# Design review: an antibody Fv against a bacterial acyl-CoA thioester hydrolase

Target, a bacterial acyl-CoA thioester hydrolase: MKKHSTTLRVRYAETDQMGVVYHGNYAQYFEIGRTEWLRSMGVTYKYMEKTGIMLPVISLICNFKKSALYDDVLTVTTQLRKTPSVKIEFEYEITNQNQELICTGSTILAFINKEINKPTRCPKYILEKLEL

Starting Fv, numbered sequentially along each chain: VH: EVQLQQSGPELVQPGASVKISCKTSGYNFTGRYMHWVKQSHGKSLEWIGGIDPHDGRTSYKQSFKDKATLTVDKSSSTAYMELNSLTSEDSAVYYCATDDLDYWGQGTLVTVSA VL: DILLTQSPAILSVSPGERVSFSCRASQSVVSFLHWFQQRINGSPRLLIEYADDLVSGIPSRFSGSGSGTDFTLTINSVESEDIADYYCQQNLIEPLTFGSGTKLEIK

The predicted pose of the binder on its target:
């Protein structure tokens, strides 16, 4: 599956008293990564939601390797784990400006038909844009 | 009409290997993940692993990581499972099934006998 | 791994009776819990997906309920063709896991 990388700079508000990124913020960095991954394939959350499909996170795993610091430049590399069905599964790797491994993780999201509030298969137009 | 047609029964000796095929039709082979499932006689179903035919990536249950090897041939729309170093504990019916477990092969009986 | 515990192991009922199958997960599977029928010498057949969605072509006497960790399959009025083993299965997280099954017998 294609990998996509995006970068971000750690802000002061994302760190705790000791200047270390609070662990909860890594979930937001994963969100940035998967959102940009989808956008690079021509898929946006905004359009998906406009057509009545929600994509909530149903599982999140973070493996912390090394602390990130204020003003670090982090690279979030995102990859699909497998071809989507009712679920879309992403893997993440976060490195700093020195290419040191900061965090790895994964998310499982489910396609939900908002009208009937039930799981549904990945829409065909999304599979086409992902070249699947 | 989706069909998953598996290869026929296998009678093999301990220590041997066997390769089971699962030929598919009626859907886009590279668009759906393929699962493999073991069922020992009189017992429940056990997930072995799966393969994404799009790029050949695999995932295995830990207990099968050194036992099973999953592959695909895109040109023939066929998935394969090879079982190595067979023992009597490997005697079972083996199924292939599509990603949502909504379509199943007919099963392949593997019998390991001395 | 998510353990699915089915009870009882065997259900023996008369035709026309209502029967319920229980499945309990060791941790929440949300609604990613599915029910299968397997007749003797047959492949598993998907009956109910996502806890309560009846699969097209499955008789309406079958229904499912539950969420999280506690799930039930119900046959409102058992027919002789329902003699089979019944399995629950979760596909929230790998490895995919199945319950130990409940055998339905008709007296």
């Amino acid at each position: 599956m294609k990998k996509h990388s995006t970068t971000l700079r750690v802000r002061y508000a994302e760190t705790d008293q000791m200047g270390v990124v609070y662990h909860g913020n890594y979930a937001q960095y994963f969100e940035i990564g998967r959102t940009e991954w989808l956008r690079s394939m021509g898929v946006t959350y905004k359009y998906m939601e406009k057509t009545g499909i929600m994509l909530p996170v149903i599982s999140l795993i973070c493996n912390f390797k090394k602390s990130a610091l204020y003003d670090d430049v982090l690279t979030v590399t995102t990859q699909l784990r497998k071809t989507p069905s009712v679920k879309i599964e992403f893997e993440y790797e976060i490195t700093n400006q020195n290419q040191e491994l900061i965090c790895t993780g994964s998310t499982i999201l489910a396609f939900i038909n908002k009208e009937i509030n039930k799981p549904t298969r990945c829409p065909k137009y999304i599979l086409e844009k992902l070249e699947l | 009409e989706v069909q998953l047609q598996q290869s026929g029964p296998e009678l093999v000796q301990p220590g041997a290997s066997v390769k089971i095929s699962c030929k598919t039709s009626g859907y886009n082979f590279t668009g759906r993940y393929m699962h493999w499932v073991k069922q020992s006689h009189g017992k429940s179903l056990e997930w072995i692993g799966g393969i994404d035919p799009h790029d050949g990536r695999t995932s295995y249950k830990q207990s099968f990581k050194d036992k099973a090897t999953l592959t695909v041939d895109k040109s023939s729309s066929t998935a394969y499972m090879e079982l190595n170093s067979l023992t009597s504990e490997d005697s079972a019916v083996y199924y292939c099934a599509t990603d949502d477990l909504d379509y199943w092969g007919q099963g392949t009986l593997v019998t390991v006998s001395a | 791994d998510i353990l699915l515990t089915q009870s009882p192991a065997i259900l023996s009922v008369s035709p026309g009776e209502r029967v319920s199958f229980s499945c309990r997960a060791s941790q929440s599977v949300v609604s990613f819990l599915h029910w299968f029928q397997q007749r003797i010498n047959g492949s598993p057949r998907l009956l109910i997906e996502y806890a309560d969605d009846l699969v097209s072509g499955i008789p309406s006497r079958f229904s499912g309920s539950g969420s999280g960790t506690d799930f039930t399959l119900t046959i409102n009025s058992v027919e002789s063709e329902d003699i089979a083993d019944y399995y629950c299965q979760q596909n929230l997280i790998e490895p995919l896991t199945f319950g130990s099954g409940t055998k339905l017998e008709i007296k």

All structures and binding effects described here were computed, and none was measured.

## CDR-H1 and the light-chain loops

Round 1 combined H:Y33L and L:Y50S (H: marks the binder's heavy chain and L: its light chain; target residues have no prefix), and the design fell far behind the start in the prediction. H:Tyr33 had rested against Lys82, and L:Tyr50 against Val86 and Pro119. With both rings gone, the model could not place the binder reliably. Smaller side chains probably covered these loop residues poorly, although either edit could have been responsible. The start remained the incumbent.

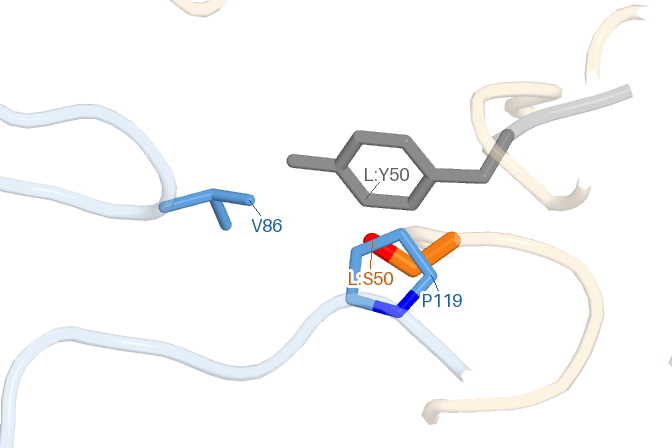
L:Y50S beside Val86 and Pro119, with the old side chain in gray, the new one in orange and target residues in blue. Here and below, any dashes link polar atoms that lie close in one sampled model; the text counts only contacts that most of the models share.

Round 2 paired H:G31R with L:I93F and came out ahead in the prediction. H:Gly31 had only grazed Thr83, whereas arginine reached Leu132, lying against it and hydrogen bonding to its backbone. In CDR-L3, the faint contacts of L:Ile93 with Ser59, Lys87 and Ile108 gave way to a phenyl ring seated on the strand residues Ser59 and Ile108. Both edits plausibly filled unused space, and their contributions could not be separated. Both entered the incumbent.

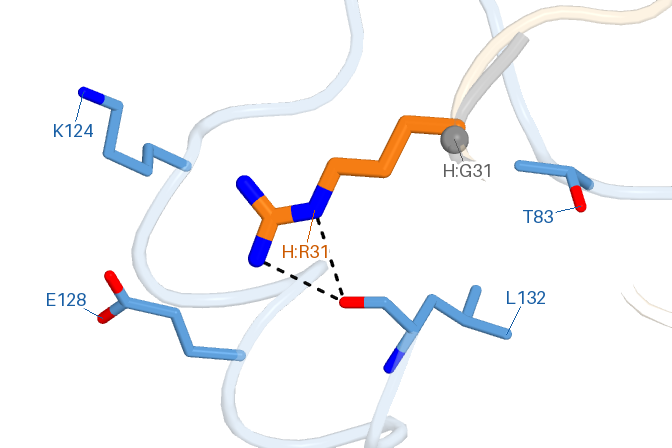
H:G31R with Thr83, Lys124, Glu128 and Leu132 of the target.

## CDR-H2 and CDR-L3

Round 3, H:R57N with H:S59W, left predicted affinity about level. H:Arg57 had hydrogen bonded to the backbone of Leu80 and Arg81, while the shorter asparagine hardly reached Arg81. Position H:59 exchanged a hydrogen bond to Arg81 for tryptophan contact with Lys82. The added surface may have offset the lost bonds, or neither position mattered much. The incumbent stayed.

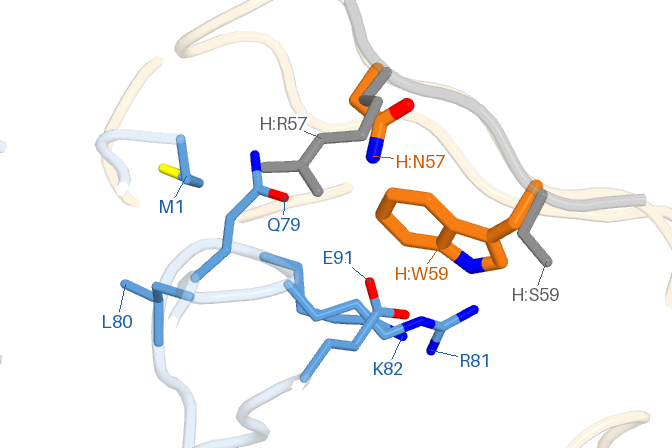
H:R57N and H:S59W near Leu80, Arg81 and Lys82.

In round 4, L:L92V made the design less likely to bind, by the model, and was dropped. Valine kept the backbone hydrogen bond to Lys87 but lost the leucine's contact with Ile58, and neighboring L:Phe93 came away from Ile108. The shorter, beta-branched side chain apparently fitted this hydrophobic patch less well.

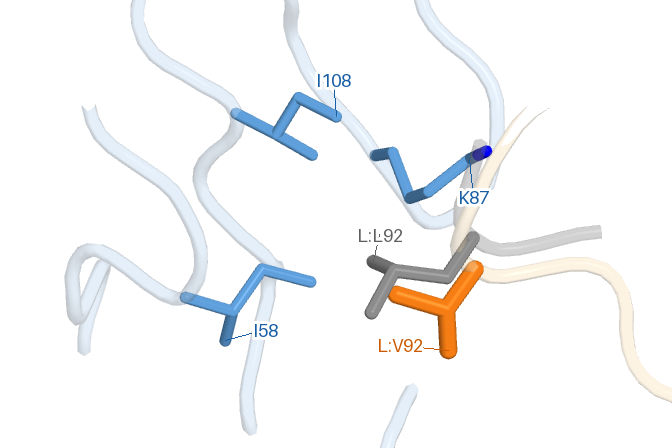
L:L92V with Ile58, Lys87 and Ile108.

Round 5 brought H:H54N, which was expected to enhance affinity and was carried forward. Histidine had lain against Met1 and Leu132, the two ends of the target sequence. Asparagine stayed against Leu132 and added hydrogen bonds to the backbone of Leu130 and Leu132, suggesting that a compact amide suited this exposed main chain. Nearby, H:Arg31 left Leu132 for a salt bridge with Glu131, and H:Thr30 gained a hydrogen bond to that glutamate.

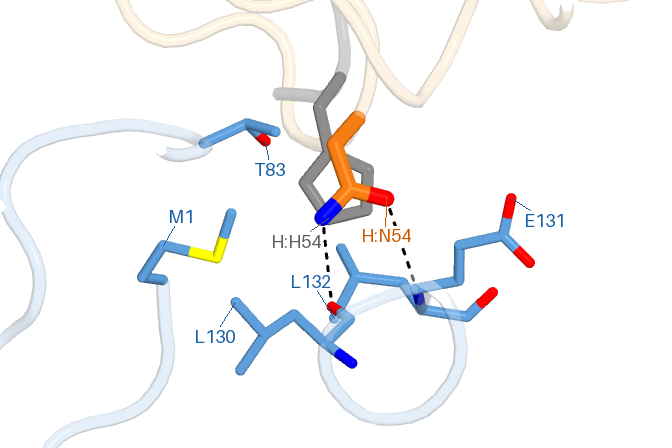
H:H54N among Met1, Leu130, Glu131 and Leu132.

## Around Arg121 and Thr83

With H:R32G and H:D100R in round 6, the design became much less likely to bind, by the model. Glycine removed the like-charge approach of H:Arg32 to Arg121, but H:Arg100 created another, replacing an aspartate that had formed a salt bridge with Arg121 and a hydrogen bond with Ser85. H:Asp99 also lost its hold on both residues. New contacts from L:Phe32 to Val86 and Ala110 did not compensate. Reversing the charge beside Arg121 was the likely cause, though the glycine may have contributed. Neither edit was kept.

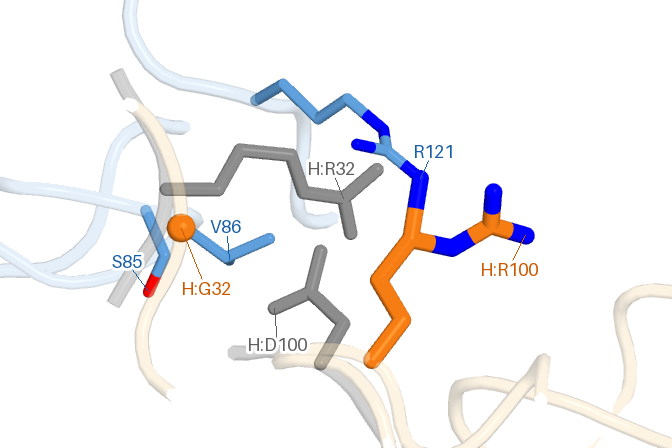
H:D100R and H:R32G with Ser85, Val86 and Arg121.

H:R32L and H:D52N, in round 7, were expected to reduce affinity sharply and were discarded. Leucine made no stable contact with the target. H:Asp52 had hydrogen bonded to both the side chain and backbone of Thr83, while asparagine bonded to the Arg81 backbone instead. The surroundings rearranged: H:Asn54 let go of Leu130, and H:Asp99 left Ser85 and gained a salt bridge with Lys82. A carboxylate, which accepts hydrogen bonds on both oxygens, may have suited Thr83 better than an amide. However, this round and the previous one both removed H:Arg32, so that residue may have had a role its contacts did not reveal.

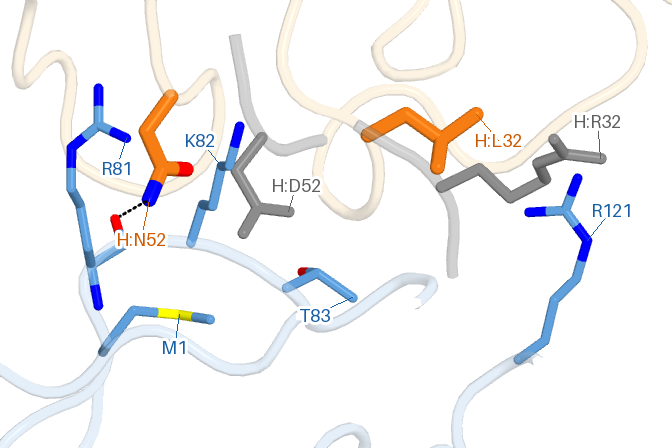
H:D52N and H:R32L near Arg81, Lys82, Thr83 and Arg121.

The prediction put round 8, H:D99T with L:F93W, far behind the incumbent, which was retained. H:Asp99 had touched Ser85 and paired with Arg121, and L:Phe93 had covered Ser59 and Ile108. The edited design yielded no dependable complex in which to inspect contacts. Threonine could not supply the negative charge, and tryptophan may have been too bulky, but neither explanation was tested alone.

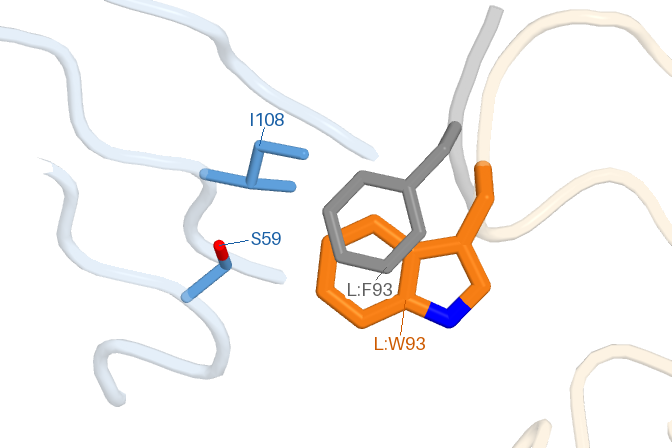
L:F93W beside Ser59 and Ile108.

## CDR-H2 at the ends of the target chain

Predicted affinity was essentially unchanged by H:D55G in round 9, and the incumbent stood. Glycine gave up the aspartate's hydrogen bond to the Met1 backbone and formed no lasting contact of its own. The bond from H:Thr30 to Glu131 also disappeared. Both bonds therefore seemed dispensable, as exposed ones competing with water often are.

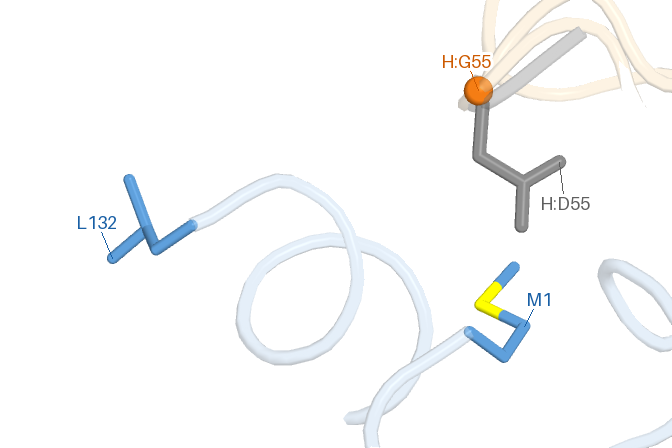
H:D55G with Met1 and Leu132.

Round 10 tried H:N54D, which came out behind in the prediction and was not adopted. Aspartate lost the asparagine's backbone hydrogen bonds to Leu130 and Leu132 and merely brushed Met1 and Thr83, while H:Thr30 again released Glu131. The two side chains are nearly the same shape, which pointed to chemistry: aspartate cannot donate a hydrogen bond to a backbone carbonyl, and its charge may have been unwelcome near Glu131.

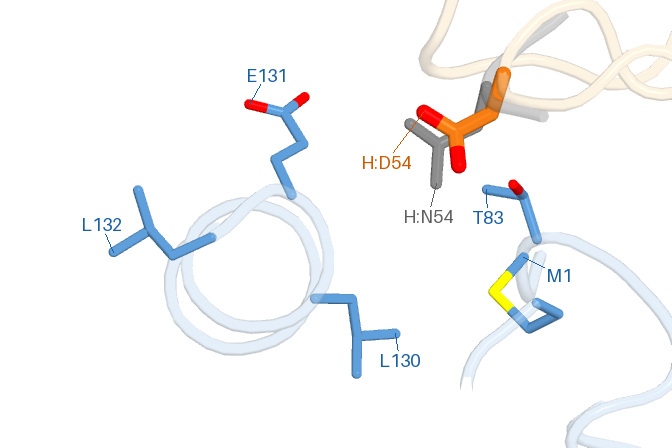
H:N54D among Met1, Thr83, Leu130, Glu131 and Leu132.

## CDR-H3 and the light-chain face around Lys87

Round 11 joined H:D99E to L:F32D, a pair expected to reduce affinity greatly, and neither was retained. Glutamate preserved the aspartate's contacts with Ser85 and Arg121. L:Phe32 had lain against Ile58 and Lys87, and its replacement offered only a salt bridge to Lys87. L:Leu92 also lost its backbone hydrogen bond to that lysine, and H:Thr30 its bond to Glu131. The contacts pointed toward the missing ring, without clearing the heavy-chain edit.

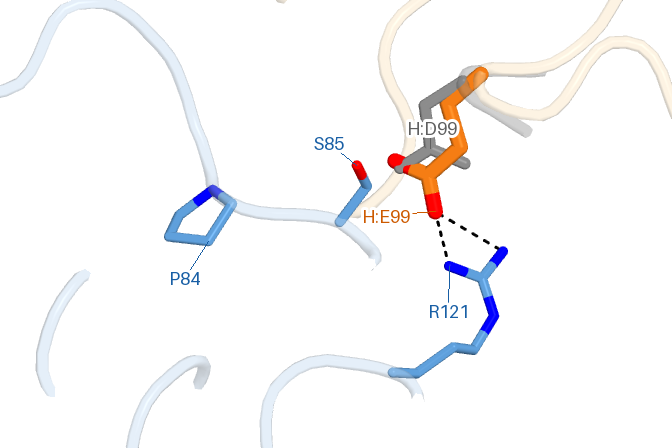
H:D99E with Pro84, Ser85 and Arg121.

After H:D100E in round 12, the design was more likely to bind, by the model, and became the incumbent. Glutamate kept the hydrogen bond to Ser85, settled against Ser85 and Val86, and reached the Val86 backbone with a further hydrogen bond. It gave up the salt bridge to Arg121, which H:Asp99 still engaged, and the H:Thr30 bond to Glu131 was lost as well. The extra methylene seemingly bought a closer fit to the loop that outweighed these losses.

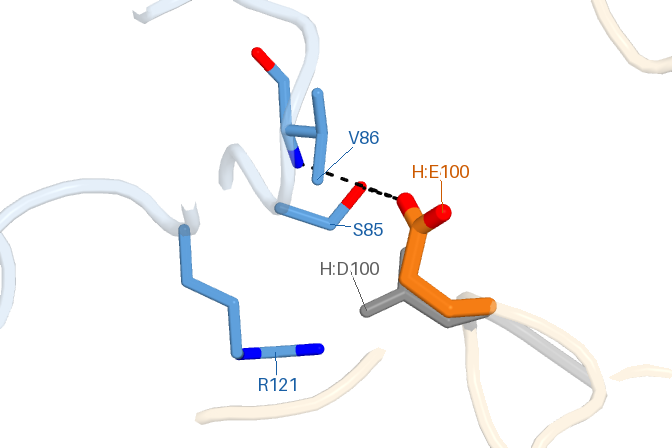
H:D100E with Ser85, Val86 and Arg121.

L:L92W, in round 13, was expected to reduce affinity, so leucine stayed. Leucine had been touching Ile108 in this incumbent, whereas tryptophan leaned on Ile58, keeping the backbone bond to Lys87. L:Phe32 lost Ile58, and H:Glu100 lost its bond to the Val86 backbone. The large ring probably crowded its neighbor. Together with the valine result, this suggested a site sized for leucine.

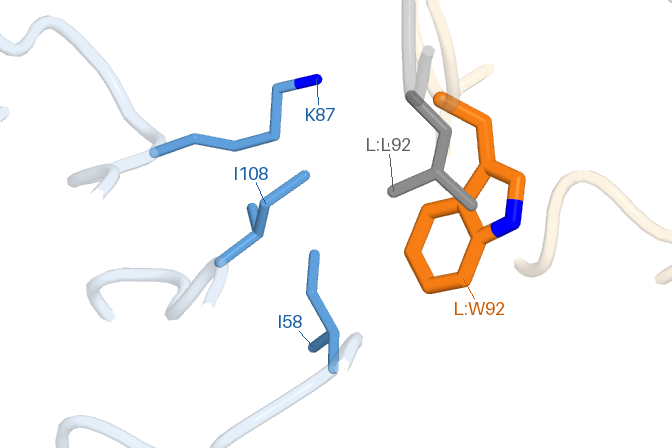
L:L92W with Ile58, Lys87 and Ile108.

Round 14 made the single edit L:F32I, which left the design less likely to bind, by the model, and was set aside. Where phenylalanine had spanned Ile58 and Lys87, isoleucine only skimmed Ile58, and H:Glu100 again lost the Val86 backbone. As with aspartate at this position, the ring's reach and flat face were probably missed, and hydrophobicity alone did not replace them.

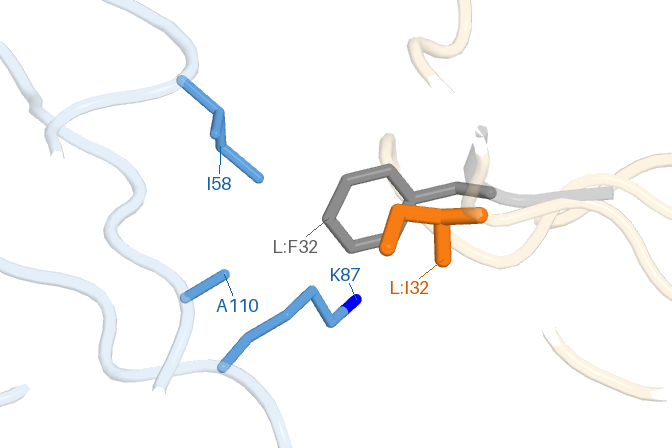
L:F32I with Ile58, Lys87 and Ala110.

## The assembled interface

The best design overall was the round 12 incumbent, carrying H:G31R, H:H54N, H:D100E and L:I93F. It came out far ahead of the start in the prediction, with a confidently modelled interface.

Final Fv: VH: EVQLQQSGPELVQPGASVKISCKTSGYNFTRRYMHWVKQSHGKSLEWIGGIDPNDGRTSYKQSFKDKATLTVDKSSSTAYMELNSLTSEDSAVYYCATDELDYWGQGTLVTVSA VL: DILLTQSPAILSVSPGERVSFSCRASQSVVSFLHWFQQRINGSPRLLIEYADDLVSGIPSRFSGSGSGTDFTLTINSVESEDIADYYCQQNLFEPLTFGSGTKLEIK

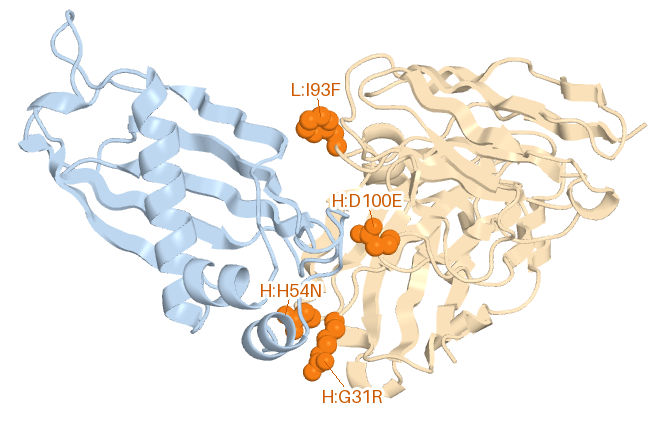
The whole final complex, with the target in pale blue, the binder in pale orange and side chains that differ from the start as orange spheres.

The predictions favored a closely fitted hydrophobic surface over the strand residues Ile58, Ser59, Lys87 and Ile108: an aromatic ring at L:32, leucine at L:92 and, on paired evidence, phenylalanine at L:93. Backbone hydrogen bonds from L:Asn91 and L:Leu92 to Lys87 accompanied it.

On the heavy chain, they favored a neutral amide at H:54 for the backbone around Leu132, and glutamate at H:100 for Ser85 and Val86. The best model also set acids against the target's basic residues, with H:Asp99 at Arg121, L:Asp53 at Lys118 and L:Glu94 at Lys82, although the latter two were never varied. H:Arg31 paired with Glu131. H:Tyr33, L:Tyr50, H:Asp52, H:Asp99 and H:Arg32 were replaced only in pairs, all with large predicted losses, so keeping them was the cautious reading. H:55 tolerated glycine, and H:57 and H:59 tolerated a joint change.

The predictions argued against an acid at H:54, valine or tryptophan at L:92, loss of the ring at L:32 and, less certainly, added positive charge beside Arg121.